# Shaping a minibinder for an Algoriphagus lipocalin-like protein

The starting design is a helical minibinder of 85 residues, set against a lipocalin-like domain-containing protein from Algoriphagus.

Target: MQRFLFSLIFFISIQSFGQVTYSQLIGKWQLVHFDGIAKIVNSPEFQNATESQRASMNIRIKARLESTVYEFLEGENLKYIDFDQQTILQKEAKVELSEGVMLLIHDEKGDRLARIVSLTEDKLVLQPMTKNSAMGNLTFERIVE

Starting design: MRRRRRDDEDDILEAIKDFAMALLAFLIFMGYDREKVERAMERVRRARSPEEIFEVLDEVAEEIKDDDFGDFIEFSKKRYRRYRQ

Predicted starting complex, target first:
């Protein structure tokens, strides 16, 4: 009994240090924060805007966050929402998880690469990897059904 | 009283760049054409005036035809116009 408990604790510790399996990603994830939003709402442009302009911008920011849901499916497919020509489209893309930390999304408009910065039962933090290192993190919360 | 210094002009340019880069970064996340958006980001990085930045953003907004991002750009243009007044 004690040896089993020690083995379980050790196994959990190893997984906590950056080994992510695809099964841990499966499910629906609601975008709740994008670091770029902080750059918008903390900008002098936003702070010096009229109350009406700030309210309108906050409504649009909220709408963008609320519409952004990632659903990882069995078989390494991702369902997501795309905005194309003012049309909300549900799309699917093949995904690959490599080395338990890098997520590659095979989109028809090009591959997207993101680092899994953090994954818990209810939170997923992605860092999009681009040639421009100014990219911020995206924070998702699991949708429980 | 209006005050104009080289440091003030550099401050407004960098502020508008930061805002523009944040908008463009979000477009990459949303799955818009990564290569086109990254080229736009490079043009913004090298821009030497807010007018150059707005030209880049307007071109991107016209291509994606997204009213929300158009409104974000107009918000930044209105702030810049107030600064220049």

Binder helix 1 lays F19, F26 and F29 against largely hydrophobic target residues, including I40, F34 and L138. Binder helix 4 rests F72 and F75 near target M57 and forms salt bridges with target R60 and E45.

All structures and binding outcomes here are computed, not measured. Each trial changes the baseline, the best binder so far.

## Helices 1 and 4

Would ordering A22R/F29Y/F69I/F72V give a better binder? Prediction: no, a worse one.

The model cannot place this variant reliably. Position 29 adds a hydroxyl in a mostly nonpolar pocket, 22 puts a positive charge beside target K39, and helix 4 loses two aromatic rings. Any could be responsible.

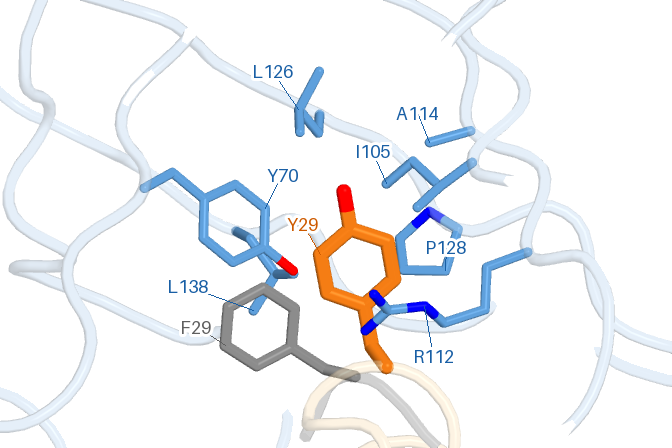
F29Y near target Y70, R112 and L138, with the old side chain gray, the new one orange and the target's residues blue. Throughout, dashed lines are the polar contacts of just the one model drawn; the text follows the consensus of the predictions, so the two can differ.

With Y32H/D68L, would the binder hold more firmly? Prediction: yes, far more firmly.

On helix 4, D68 forms a salt bridge with target R60, whereas leucine packs against target Q53, S56, M57 and R60. Loop residue H32 finds no lasting partner, and the pose shifts. Broader packing may help, but neither change is isolated. Both enter the baseline.

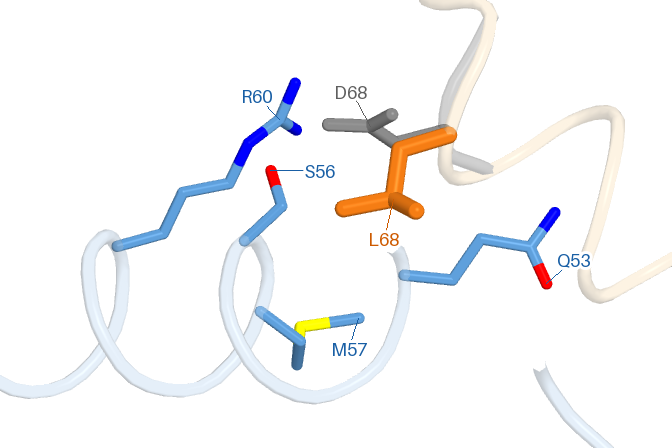
D68L with target Q53, S56, M57 and R60, the old binder overlaid on the new pose.

What is the expected outcome of F75L/S76G? Prediction: likely impaired binding.

L75 trades target A49 and Q53 for F46 and M57 as the pose moves. G76 loses serine's hydrogen bond to target E45, and glycine may also loosen helix 4.

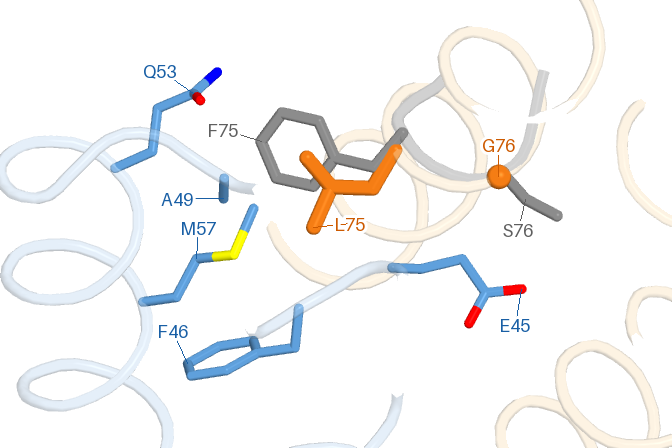
F75L/S76G with target E45, F46 and M57, the old binder overlaid on the new pose.

Does A25G/F29G/E42D/F75L reduce the hold? Prediction: no, the hold becomes firmer.

The glycines give up helix 1 packing, including F29's against target L31, F34, R64 and L65. Less bulk may let the helix resettle: in the shifted pose, binder F19 reaches target I40 and binder I28 reaches target T130. D42 on helix 2 hydrogen bonds to target N132, and L75 again meets target F46 and M57. All four changes are carried forward.

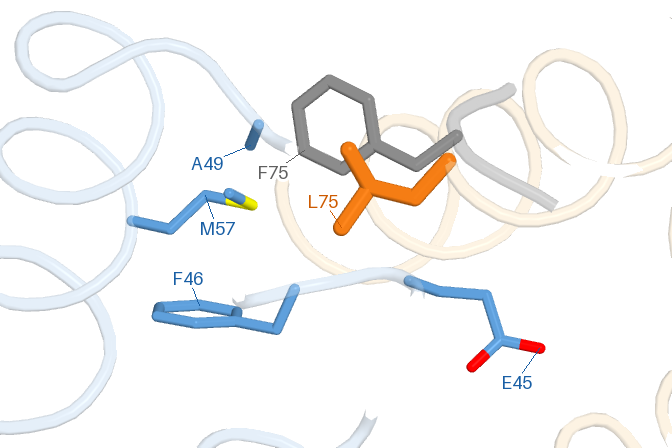
F75L with target E45, F46 and M57, the old binder overlaid on the new pose.

## Around target I40 and R60

Imagine the baseline with F19L/M21Q/D67L/R79Q: how would its affinity compare? Prediction: much lower.

L19 keeps target E45 but loses I40 and S43, while Q79 cannot retain arginine's salt bridge to target E45. Both losses are plausible causes. L67 packs against target Q86, and position 21 has no regular partner either way.

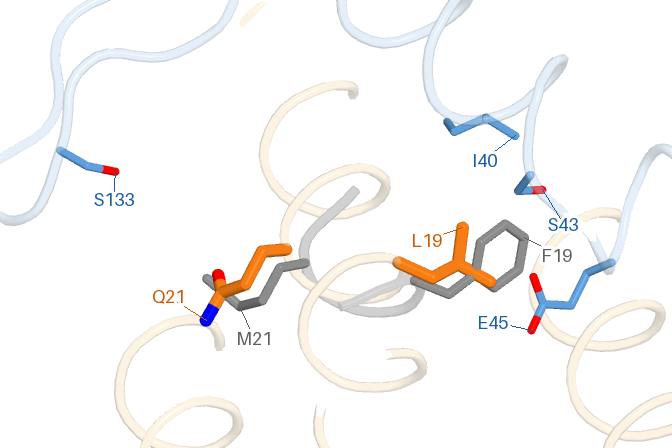
F19L/M21Q with target I40, S43, E45 and S133.

Does K17R/R34P/I64V/L68D outperform the baseline? Prediction: no, they perform alike.

D68 exchanges leucine's packing for salt bridges with target R60 and R64, suggesting that this spot accepts either chemistry. P34 trades a hydrogen bond to target D111's backbone for packing on target R112. V64 loses a backbone bond to target Q85, and R17 stays unengaged. The baseline stands.

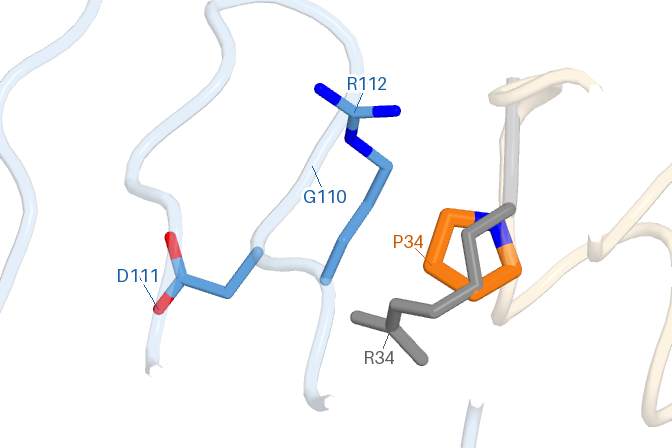
R34P with target G110, D111 and R112.

Would ordering F19M/G25R give a better binder? Prediction: no, a far worse one.

Methionine, like leucine at 19, loses target I40. R25 packs against target M135, but may crowd a place where glycine lets helix 1 lie close.

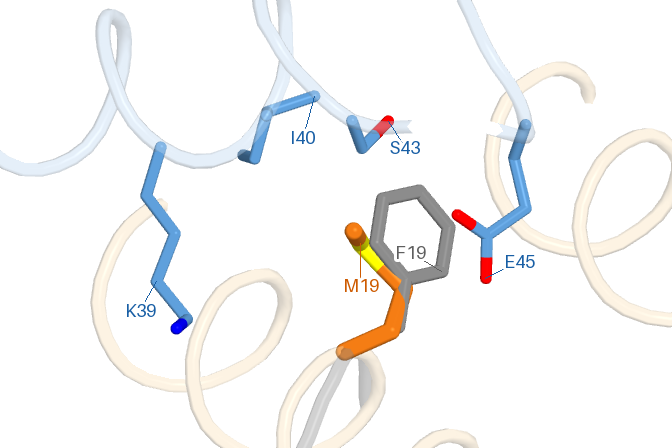
F19M with target K39, I40, S43 and E45.

With L23I/F54L, would the hold be firmer? Prediction: yes, firmer.

Position 23 on helix 1 touches target I40 before and after, and 54 on helix 3 has no consistent target contact, so their own contacts do not explain the result. Elsewhere, binder H32 gains target D84, and binder D67 forms a salt bridge with target R64. Both changes join the baseline.

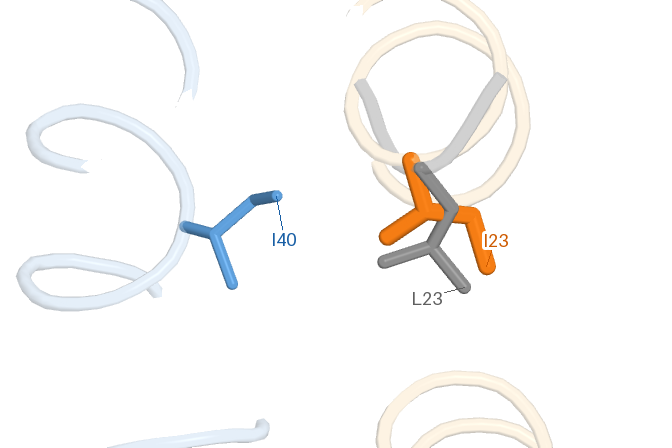
L23I beside target I40.

What is the expected outcome of H32A/L68K? Prediction: likely severely impaired binding.

No dependable pose emerges. Alanine removes the ring that rests on target F83 and D84. Lysine brings positive charge beside target R60 and R64, where leucine and aspartate are both accommodated, so repulsion is plausible.

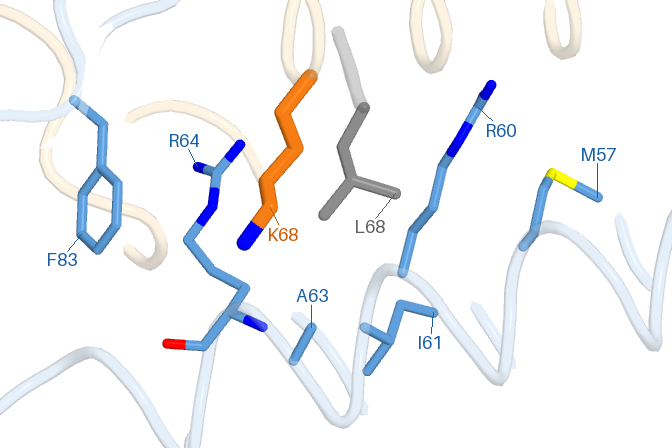
L68K near target R60, I61 and R64, the variant overlaid on the earlier pose.

Does G25W/F26D/E63Y/K78A reduce the hold? Prediction: yes, greatly.

The model finds no convincing complex. W25 adds great bulk, and D26 puts a charge where phenylalanine covers target I37 and I40. A78 cannot make lysine's hydrogen bond to target Q53. The baseline's bond from 63 to target Q85 uses backbone, so tyrosine's effect is unclear.

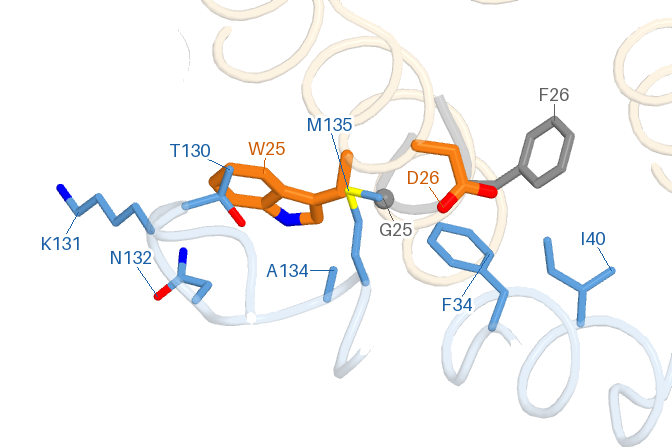
G25W/F26D with target F34, I40, T130 and M135.

## The target's loops and E45

Imagine the baseline with A22G/E38Q/R45N/D67F: how would its affinity compare? Prediction: much lower.

G22 leaves target K39. On helix 2, Q38 loses the hydrogen bond to target K131's backbone, and N45 only grazes target N132. F67 gives up the salt bridge with target R64 to pack against target R60 and Q86. These losses may add up.

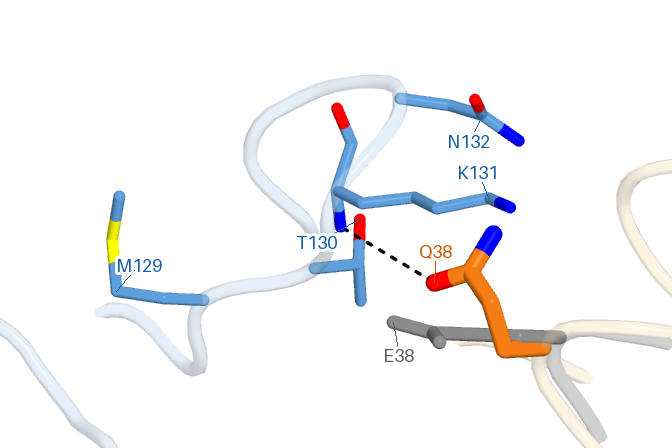
E38Q with target M129, T130, K131 and N132.

Does I23V/I28D/G29I/R82N outperform the baseline? Prediction: no, it underperforms.

I29 packs against target F34, P128, M135 and L138, yet added contact need not help. D28 loses target T130 and sets a charge against nonpolar M135, a possible cost. V23 keeps target I40, while N82 drops a faint contact with target N48.

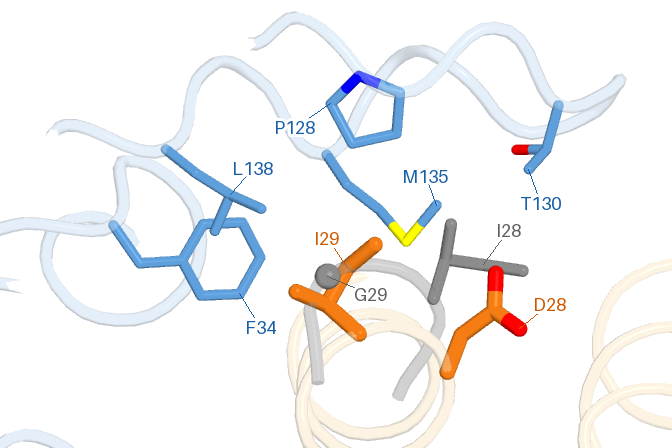
I28D/G29I with target F34, P128, T130, M135 and L138.

Would ordering D42N/R79K give a better binder? Prediction: no, an equivalent one.

N42 still hydrogen bonds to target N132, and K79 still forms the salt bridge with target E45. Each preserves the interaction, which probably explains the tie. The baseline stays.

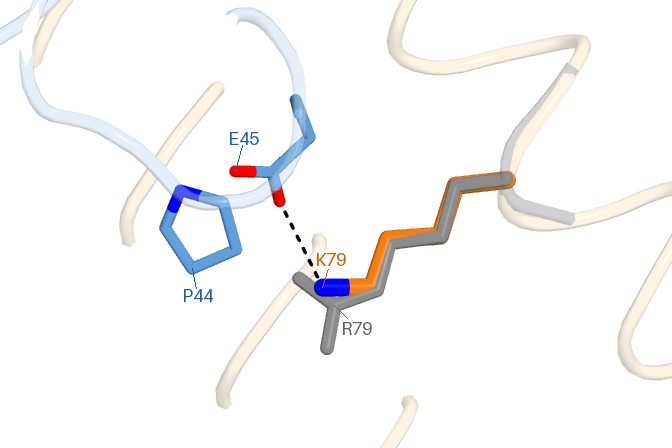
R79K with target P44 and E45.

With F19P/R82E, would the hold be firmer? Prediction: no, far less firm.

P19 loses target I40 and, lacking a backbone NH, may distort helix 1. E82 gives up only a glancing contact with target N48.

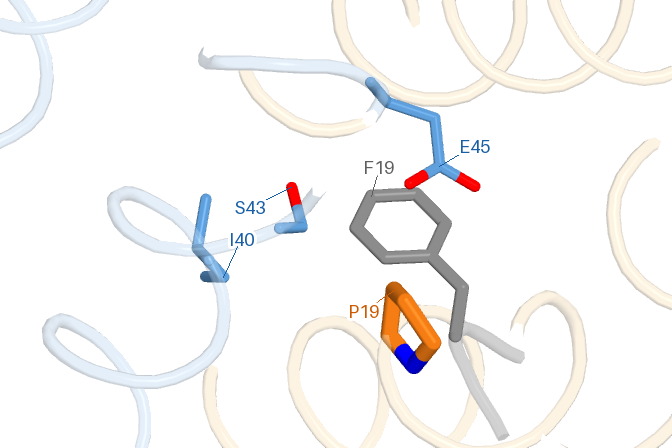
F19P with target I40, S43 and E45.

What is the expected outcome of A15I/E38S/D71R/R79V? Prediction: likely severely impaired binding.

The variant's placement is uncertain. R71 reverses the charge that pairs with target R60, and V79 cannot form a salt bridge with target E45. S38 may be too short to reach target K131, while I15 adds bulk near target E45.

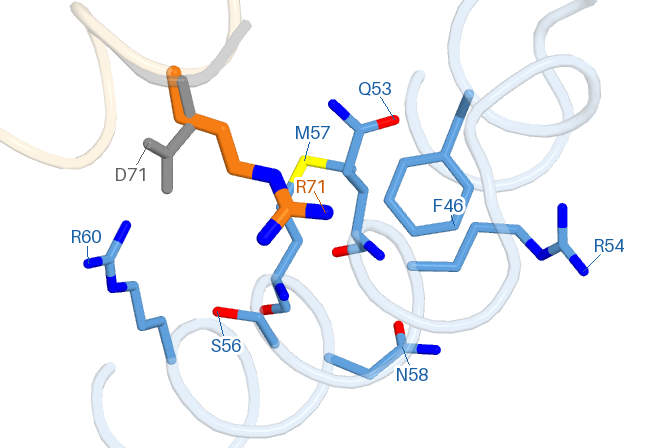
D71R near target M57 and R60, the variant overlaid on the earlier pose.

Does I28L/R79F reduce the hold? Prediction: yes, the hold is reduced.

L28 keeps target T130 and M135. F79 packs against target P44, E45 and N48 but loses the salt bridge. Together with the lysine, glutamine and valine variants, this suggests that positive charge matters at 79.

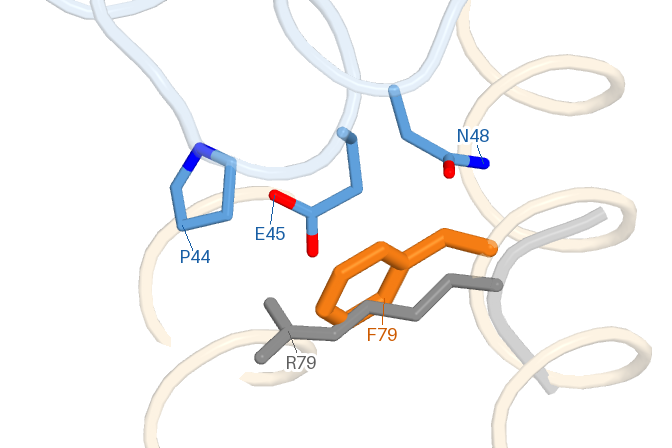
R79F with target P44, E45 and N48.

## The binder's first loop and its other contacts

Imagine the baseline with F19H/G31E/R45Q/R82T: how would its affinity compare? Prediction: lower.

Loop residue E31 gains a hydrogen bond to target Y70 and a salt bridge with target R112, but neighboring H32 loses target F83 and D84. H19 loses target I40 and S43, and Q45 and T82 lose touch with the target. The losses apparently outweigh the new bonds.

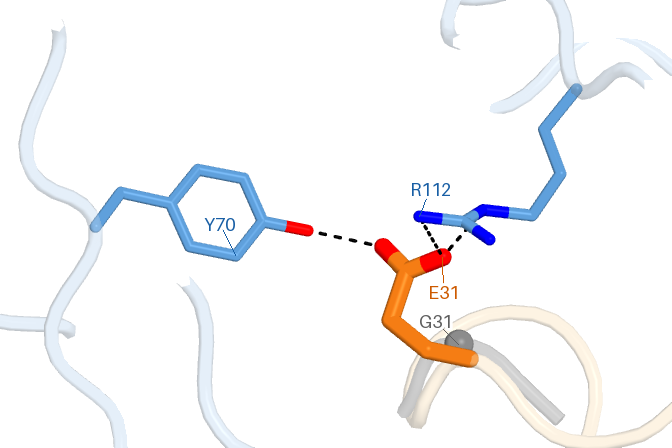
G31E with target Y70 and R112.

Does G31H/H32Q/R34K/D71E outperform the baseline? Prediction: no, it underperforms.

H31 takes over target F83, while Q32 moves from target F83 and D84 to Y80 and R112. K34 loses the hydrogen bond to target D111. E71 keeps aspartate's contacts, so the rearranged loop is the likelier cause.

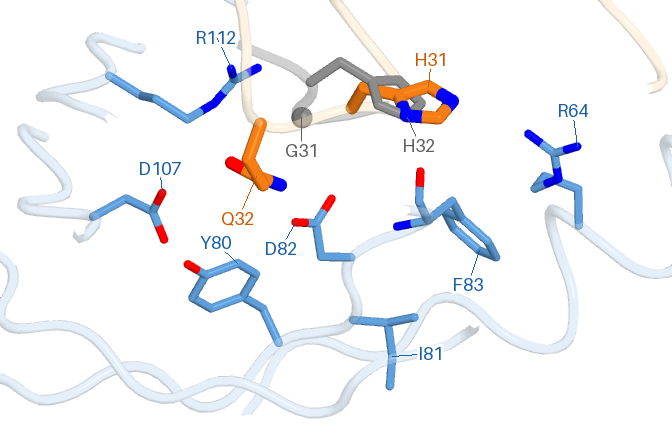
G31H/H32Q with target Y80, F83 and R112.

Would ordering E38Q/D42I/D67N/F72M give a better binder? Prediction: no, a worse one.

Q38 and I42 lose hydrogen bonds to target K131 and N132. Neutral N67 loses the salt bridge with target R64, and M72 keeps target I40 but leaves M57. The cost cannot be assigned to one change.

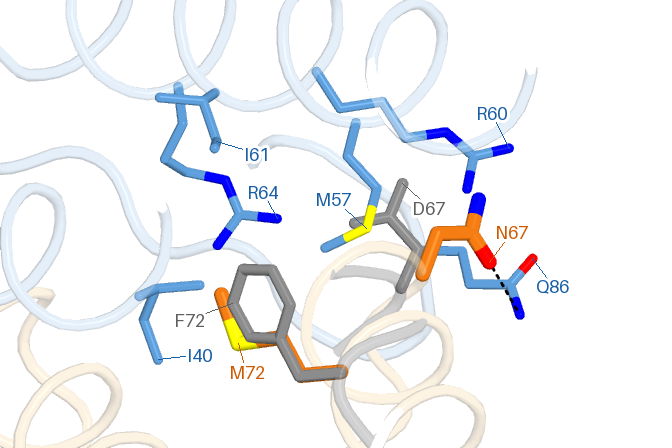
D67N/F72M with target I40, M57, R64 and Q86.

## What this target wants

The best design carries L23I/A25G/F29G/Y32H/E42D/F54L/D68L/F75L. It has a confidently modelled interface and is predicted to bind far better than the start.

Final design: MRRRRRDDEDDILEAIKDFAMAILGFLIGMGHDREKVERAMDRVRRARSPEEILEVLDEVAEEIKDDLFGDFIELSKKRYRRYRQ

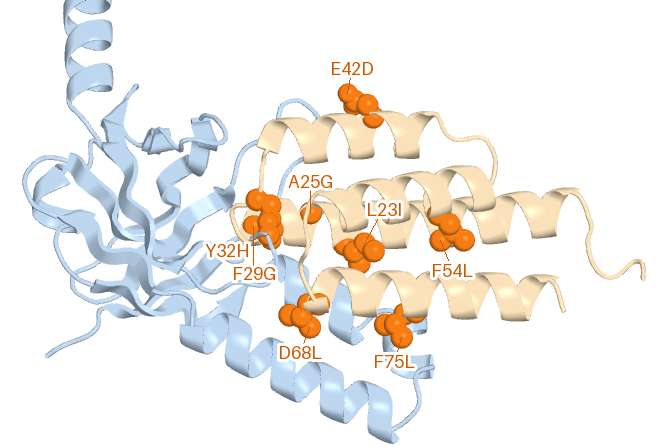
The final complex, target pale blue and binder pale orange, with side chains changed from the start as orange spheres.

Because every trial combines changes, lessons about single positions are inferences. The predictions favor a hydrophobic center: binder F19, I23, F26 and F72 around target I40, I28 against target M135, and L75 against target F46 and M57. Every replacement tried at 19 loses target I40. Glycine is favored at 25, 29 and 31, and histidine at 32 beside target F83 and D84.

Around that center, the predictions favor complementary charge: acids at binder 67 and 71 for target R64 and R60, and arginine or lysine at 79 for target E45. Position 68 appears to accept leucine or aspartate. On helix 2, they favor glutamate at 38 and aspartate or asparagine at 42, hydrogen bonding to target K131 and N132.

They argue against bulk at 25, charge at 26 or 28, positive side chains at 68 or 71, and giving up existing salt bridges at 67 or 79 for extra packing.